# Reshaping a minibinder for UPF0102 protein BHV63_08070

The starting design is a helical, 93-residue minibinder that lays its first two helices against UPF0102 protein BHV63_08070 from Rikenellaceae.

Target sequence, possibly a single domain: MSRTGELGAAGEELAVAWLRAHGFIIMDRNWRMGRYELDIVAARGDRVHFVEVKLRREGGLTRPEEAMTPAKGRALLRAANCYIETCGVMLDCQIDLIAVEYAPDGSTEVRYVPDAVTLRW

Starting binder: DKARGIYRVFLYQSGAMGIYAGRELDRAGFDEEAKEEILRSVQRRLRFLAKIAKILLEVPPDEEIRAAIRERSREYYEEAREYMKELREARKQ

Structure prediction before any mutation:
Amino acid sequence: MSRTGELGAAGEELAVAWLRAHGFIIMDRNWRMGRYELDIVAARGDRVHFVEVKLRREGGLTRPEEAMTPAKGRALLRAANCYIETCGVMLDCQIDLIAVEYAPDGSTEVRYVPDAVTLRW
Amino acid sequence: DKARGIYRVFLYQSGAMGIYAGRELDRAGFDEEAKEEILRSVQRRLRFLAKIAKILLEVPPDEEIRAAIRERSREYYEEAREYMKELREARKQ
């Protein structure tokens, strides 16, 4: 029986691999403070990226911005601000989305949506 | 290149810290409570710098990168010293 934890962990690993392949440096993973959670904190150049990982099982045409509801966007913004204050980040920040799509044949596709929260406010 | 990538992150964080510290010292003047808040704020910002440093220590030694870090550190020291000199002169007037 497949477990949600195993699928989530596999999706996160694909996202981390994608980020590393594209020049990102992973600063933190699965960061939690109280009720705040951040999947991946990454840095590249002069920016820190708070990357939400969404696992999708289909080849549908759902747009990445449609997967980021206003409520989820607000929660991510609060968590990001908590990280910035607690860890003392001074670089500019943004919140991104990585969608990991799982095809029926077992293949995967990683889709990166930069600045995803700004689009959903 | 991972070494150059983490070095760039180091430069941006450390540079921003230097500018921040200078501004807050100027704003605080001799206010003891303000100085304590600056200390706590600097301590928080050092946490992220420590994360960067930990990653930087995992990168193989590179004399070019080490030299760049030393030079940048020297530049920040000189900038901070010059800022304090300007502040001291302004307060005499």

Helix 1 lies along the target's Ile25, Ala43 and loop residues Gly45, Asp46, Met90 and Leu91. Helix 2 meets the target's Met27, Asp28, Val48 and the stretch from Thr86 to Leu91.

All structures and outcomes here come from a predictive model rather than measurement, so real binding may differ. Each round changes the incumbent, the best binder so far.

## Round 1

Problem: In helix 1, Ser14 has no steady contact and Met17 rests on target Met90; in helix 2, Arg44 grazes target residues 85–88. What do p.Ser14Leu, p.Met17Arg and p.Arg44Asn do?

Solution: The predicted loss is large, with no reliable placement on the target. Charge at 17 may suit the greasy methionine poorly.

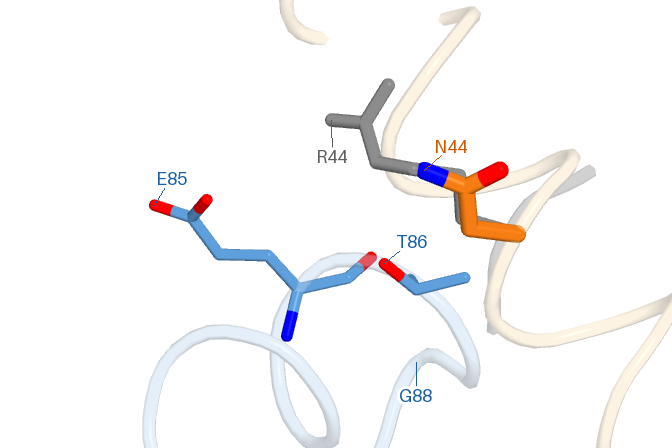
p.Arg44Asn, overlaid on the earlier pose near Glu85, Thr86 and Gly88, with the old side chain gray, the new orange and target residues blue. The close-ups each come from a single predicted structure, whose polar contacts are dashed; the text goes by what most predictions agree on, which may be fewer bonds.

## Round 2

Problem: In helix 2, Arg45 contacts target Gly88 and Met90, Arg47 hydrogen-bonds to target Thr86's backbone, and Phe48 nestles among target Met27, Val48, Val89 and Leu91. How do p.Arg45Pro, p.Arg47Tyr and p.Phe48Leu fare?

Solution: They bring a large predicted loss and uncertain docking. Proline may disrupt the helix, while leucine offers less surface than phenylalanine.

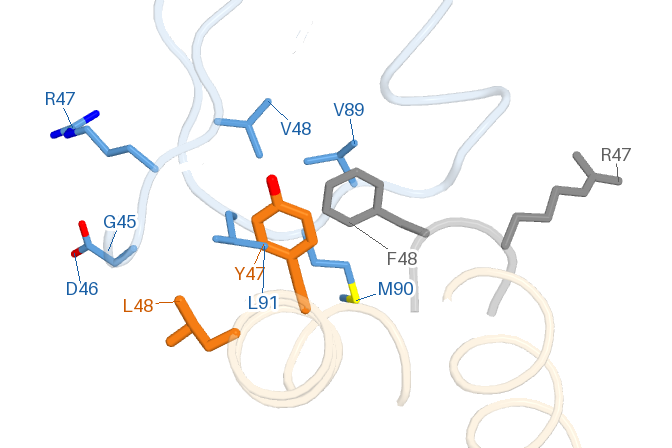
p.Phe48Leu and p.Arg47Tyr, overlaid on the earlier pose near target Val48, Val89 and Leu91.

## Round 3

Problem: Neither Phe10 nor Ser14, in helix 1, steadily touches the target. Do p.Phe10Val and p.Ser14Leu matter?

Solution: A large loss is predicted, and the binder finds no clear position. Contacts do not explain this; Phe10 might support the fold.

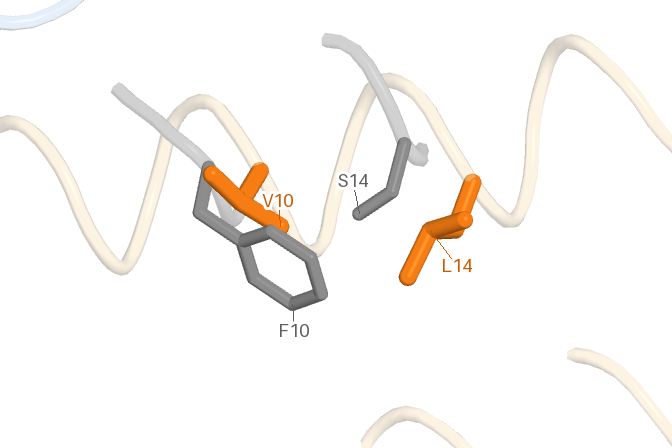
p.Phe10Val and p.Ser14Leu, with no target residue nearby.

## Round 4

Problem: Ala16 and Met17 lie against target Met90, while Ile52 in helix 2 brushes target Met27. What follows from p.Ala16Trp, p.Met17Leu and p.Ile52Trp?

Solution: The result is a large predicted loss, without a dependable pose. Two bulky tryptophans may crowd the interface.

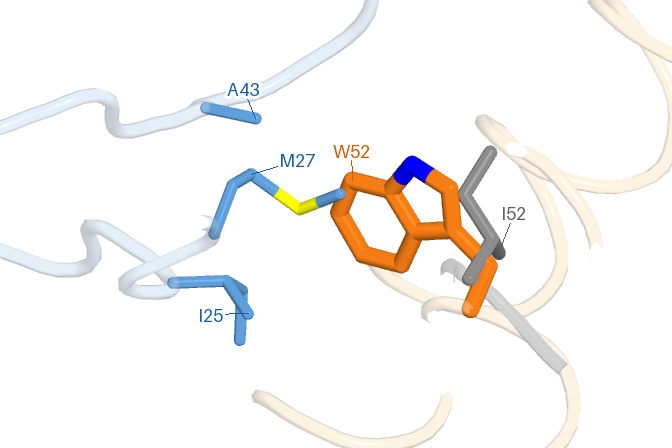
p.Ile52Trp beside target Ile25, Met27 and Ala43.

## Round 5

Problem: Arg8 in helix 1 skims target Gly45, and Arg44 skims target residues 85–88. What about p.Arg8Phe with p.Arg44Asn?

Solution: Docking becomes uncertain, with a large predicted loss. Such faint contacts offer no clear explanation.

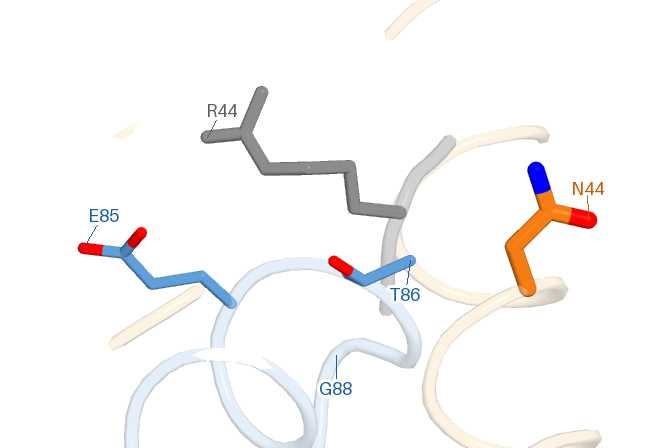
p.Arg44Asn, overlaid on the earlier pose near target Glu85, Thr86 and Gly88.

## Round 6

Problem: Tyr12 in helix 1 covers target Gly45, Asp46 and Leu91; Phe48 occupies the hydrophobic patch around target Val48. How do p.Tyr12Lys and p.Phe48Met compare?

Solution: This is a predicted loss, with no settled pose. Flexible chains probably replace the broad aromatic faces poorly.

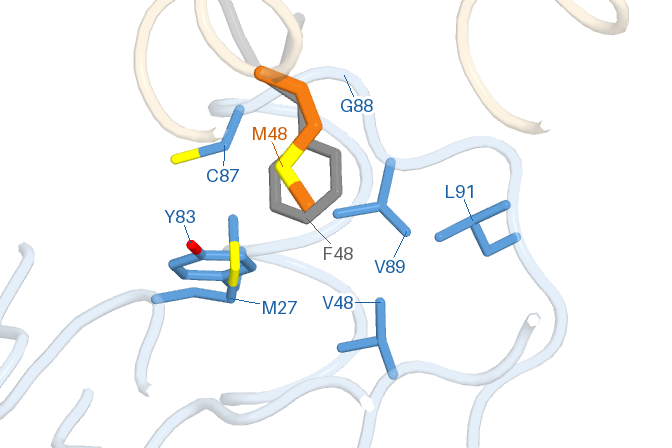
p.Phe48Met among target Met27, Val48, Tyr83 and Val89.

## Round 7

Problem: Met17 leans on target Met90, and Ile52 just reaches target Met27. What comes of p.Met17Arg and p.Ile52Phe?

Solution: The pair gives a large predicted loss and no trustworthy placement. Charge at 17 or bulk at 52 could be responsible.

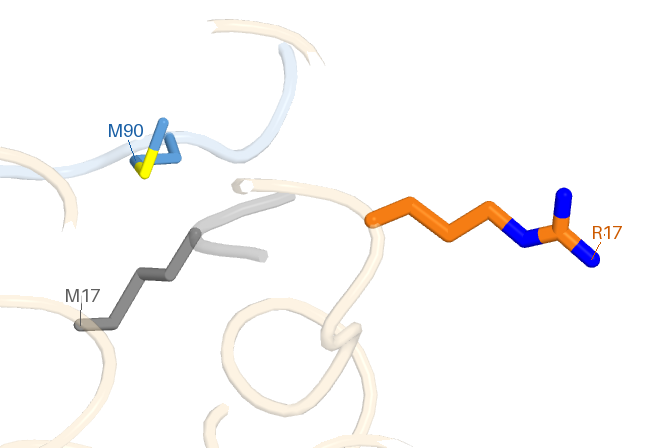
p.Met17Arg, overlaid on the earlier pose beside target Met90.

## Round 8

Problem: Arg44 grazes target residues 85–88, while Ile55 in helix 2 presses on target Ile25 and Met27. What do p.Arg44Asn and p.Ile55Ala do?

Solution: A predicted gain makes this the incumbent. Asn44 hydrogen-bonds to target Glu85's backbone, and Ala55 only brushes target Ile25. Binder Val9 adds contacts with target Ile25, Arg44 and Gly45. Meanwhile, Tyr12 leaves target Leu91, Met17 leaves target Met90, and Arg47 loses its hydrogen bond. Smaller side chains may let the helices settle differently, though Asn44 also appears in earlier losses and cannot claim sole credit.

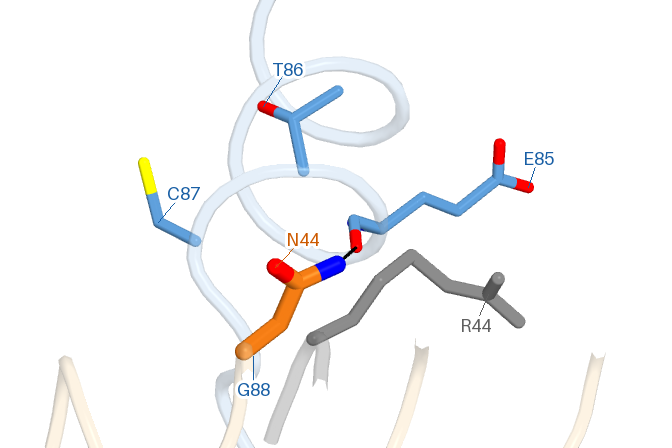
p.Arg44Asn beside target Glu85, Thr86, Cys87 and Gly88.

## Round 9

Problem: Phe10 has no steady contact, and Ile52 now rests on target Met27. How do p.Phe10Val and p.Ile52Tyr fare?

Solution: A large predicted loss follows, with the pose unresolved. Both Val10 and a ring at 52 echo earlier losses, so either is suspect.

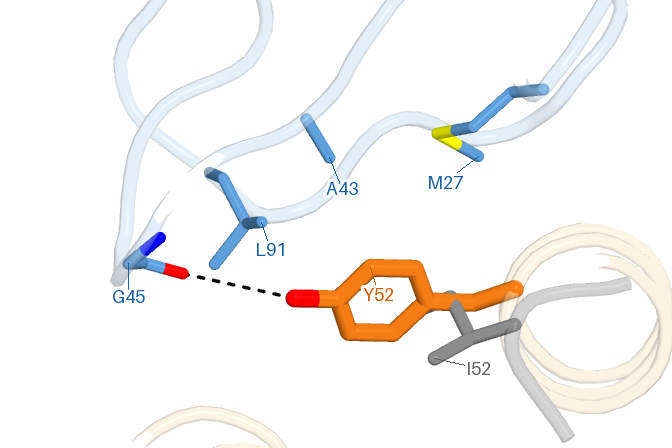
p.Ile52Tyr near target Met27, Ala43 and Leu91.

## Round 10

Problem: Tyr20 in helix 1 touches target Met90; neighbouring Ala21 and helix 3's Glu86 lack steady contacts. What do p.Tyr20Glu, p.Ala21Glu and p.Glu86Gln bring?

Solution: They yield a predicted gain, and all three carry forward. Glu20 still touches target Met90, presumably through its carbon stem, and the others remain off the interface. Contacts do not explain the gain.

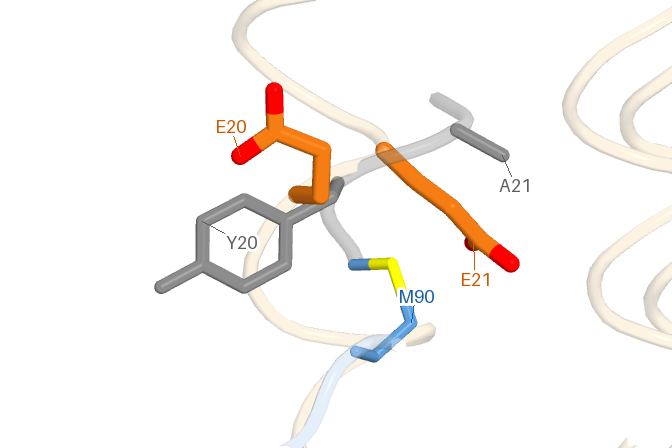
p.Tyr20Glu and p.Ala21Glu near target Met90.

## Round 11

Problem: Arg8 skims target Gly45, while Phe48 contacts target Met27, Val48, Tyr83 and residues 87–89. What follows from p.Arg8Pro and p.Phe48Leu?

Solution: The predicted loss is large and the docking unclear. Proline may distort helix 1, and leucine may underfill the patch.

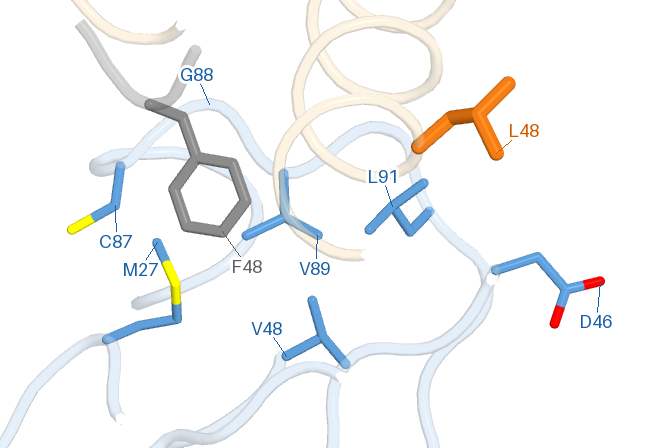
p.Phe48Leu, overlaid on the earlier pose near target Met27, Val48 and Val89.

## Round 12

Problem: Ala16 sits against target Met90, and Phe48 fills its hydrophobic patch. What about p.Ala16Glu with p.Phe48Leu?

Solution: No convincing pose emerges, and a large loss is predicted. Besides losing the ring, the binder may be forcing a charge against methionine.

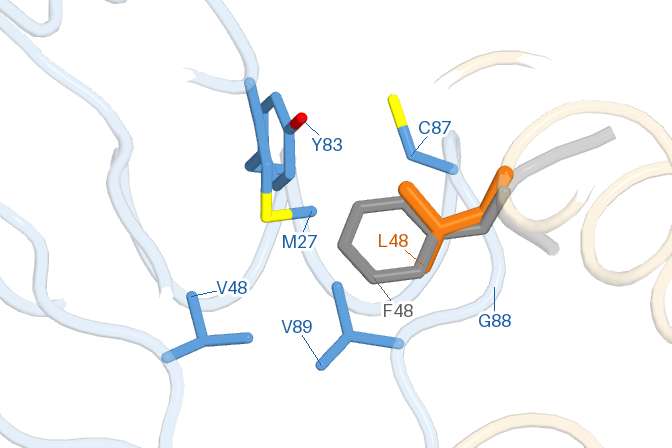
p.Phe48Leu among target Met27, Val48, Tyr83 and Val89.

## Round 13

Problem: Asn44 hydrogen-bonds to the backbone of target Glu85 and Thr86; Arg45 contacts target Gly88 and Met90. How do p.Asn44Arg and p.Arg45Lys compare?

Solution: The outcome is a predicted loss. Lys45 keeps both contacts, but binder Arg44 retains only the Glu85 hydrogen bond while still touching target Thr86. A short amide may fit this backbone better, though lysine could also contribute.

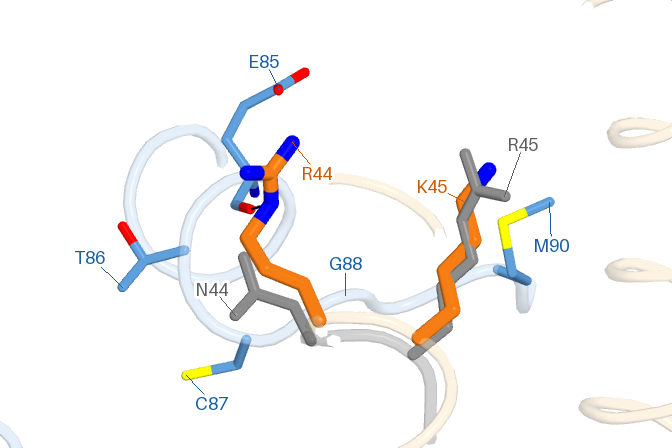
p.Asn44Arg and p.Arg45Lys along target Glu85, Thr86, Gly88 and Met90.

## Round 14

Problem: In helix 1, Arg4 has no steady contact, while Gln13 hydrogen-bonds to the backbone of target Gly88 and Met90. What do p.Arg4Ala and p.Gln13Asp do?

Solution: They produce a large predicted loss, with no reliable placement. Aspartate is shorter and lacks glutamine's hydrogen-bond donor, so it probably cannot bridge this loop.

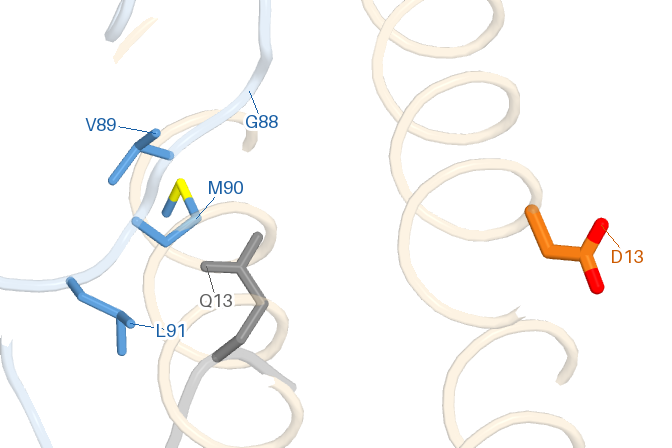
p.Gln13Asp, overlaid on the earlier pose near target Gly88, Met90 and Leu91.

## Round 15

Problem: Ser14 and Ile19, in helix 1, have no steady target contacts. What comes of p.Ser14Leu and p.Ile19Val?

Solution: This variant becomes the incumbent through a predicted gain. Neither new residue steadily touches the target, so contacts give no explanation. Leucine may stabilize the helix, and its losses in rounds 1 and 3 may owe more to the accompanying changes.

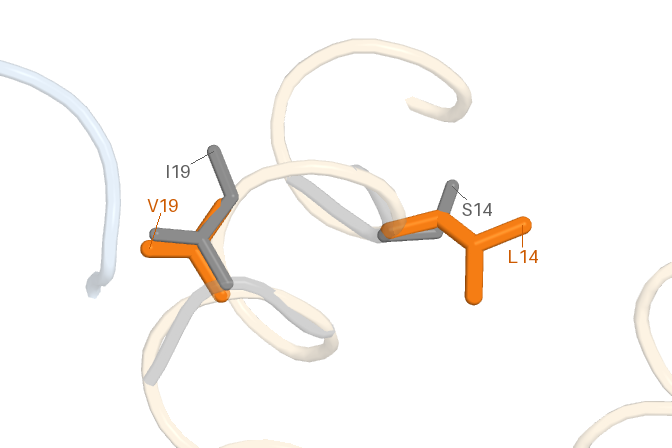
p.Ser14Leu and p.Ile19Val, with no target residue nearby.

## Round 16

Problem: Tyr7 in helix 1 lacks steady contacts, Arg45 meets target Gly88 and Met90, and Ile52 meets target Met27. How do p.Tyr7Leu, p.Arg45Lys and p.Ile52Tyr fare?

Solution: Docking turns uncertain in a large predicted loss. Crowding at 52 is again plausible.

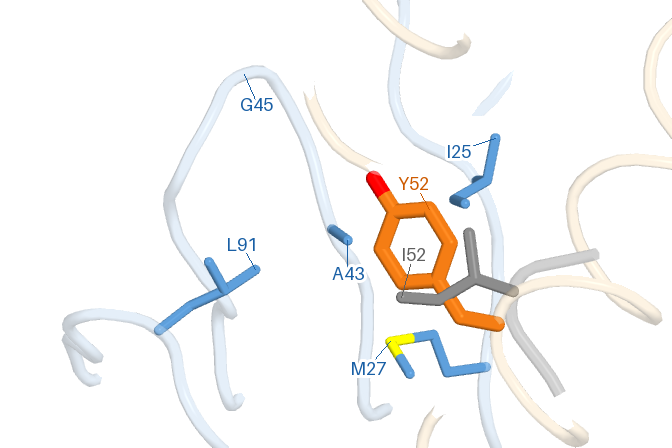
p.Ile52Tyr near target Ile25, Met27 and Ala43.

## Round 17

Problem: Glu24 in helix 1 has no steady contact; Arg45 and Ile52 sit as before. What follows from p.Glu24Arg, p.Arg45Lys and p.Ile52Tyr?

Solution: A large loss is predicted, and the binder shifts. Arg24 stays off the interface, and Lys45 keeps only target Met90. Tyr52 spreads over target Ile25, Met27 and Ala43, while Val9 loses target Ile25, Ala43 and Arg44. The ring seems to displace helix 1 from their shared surface.

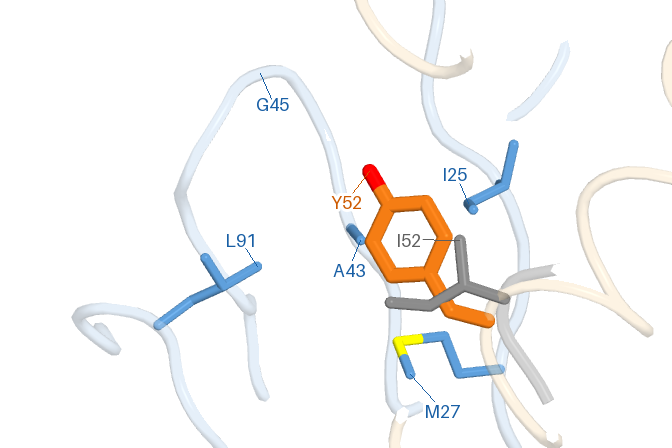
p.Ile52Tyr against target Ile25, Met27 and Ala43.

## Round 18

Problem: Tyr12 covers target Gly45 and Asp46, Arg47 now lacks steady contacts, and Phe48 fills its patch. What do p.Tyr12Trp, p.Arg47Leu and p.Phe48Ser bring?

Solution: The predicted loss is large, with no clear pose. Small, polar serine probably leaves the hydrophobic patch uncovered.

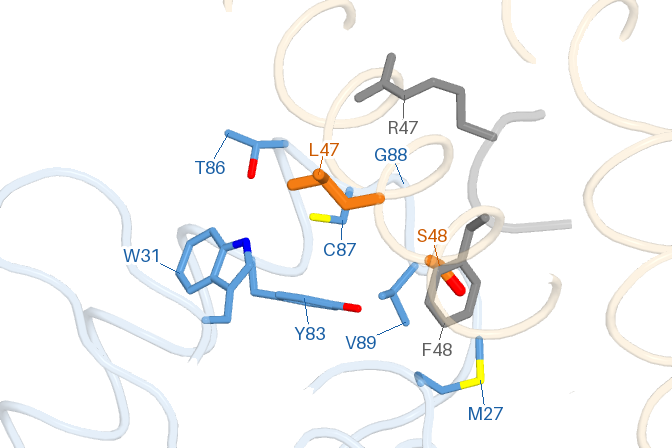
p.Phe48Ser and p.Arg47Leu, overlaid on the earlier pose near target Met27, Tyr83 and Val89.

## What this target wants

The best design comes from round 15 and carries p.Ser14Leu, p.Ile19Val, p.Tyr20Glu, p.Ala21Glu, p.Arg44Asn, p.Ile55Ala and p.Glu86Gln. Its interface is confidently modelled, and its predicted gain over the start is large.

Final binder: DKARGIYRVFLYQLGAMGVEEGRELDRAGFDEEAKEEILRSVQNRLRFLAKIAKALLEVPPDEEIRAAIRERSREYYEEAREYMKQLREARKQ

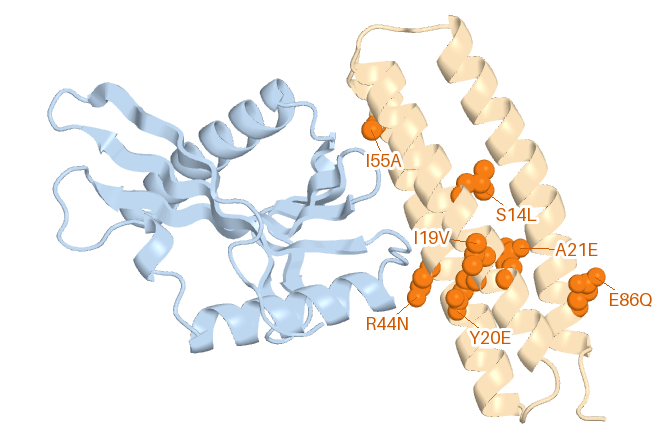
The final complex, with the target pale blue, the binder pale orange and changed side chains as orange spheres.

Because changes always come in groups, individual preferences are inferences. The predictions favor an aromatic Phe48 against target Met27, Val48, Tyr83 and Val89, with compact hydrophobic Val9 and Ile52 nearby, Ile6 on target Ile25, and a small residue at 55. Tyr12 covers the target's Gly45–Asp46 loop.

Along target residues 85–90, they favor amides at 13 and 44 for backbone hydrogen bonds, with Ala16, Glu20 and Arg45 around target Met90. Binder Lys51 and Glu58 form salt bridges with target Asp28 and Arg20, respectively, while binder Glu37 remains near the like charge of target Glu85.

The predictions argue against replacing Phe48 or Gln13, placing rings at 52, adding bulk or charge at 16, shrinking Phe10, and putting proline in either contacting helix.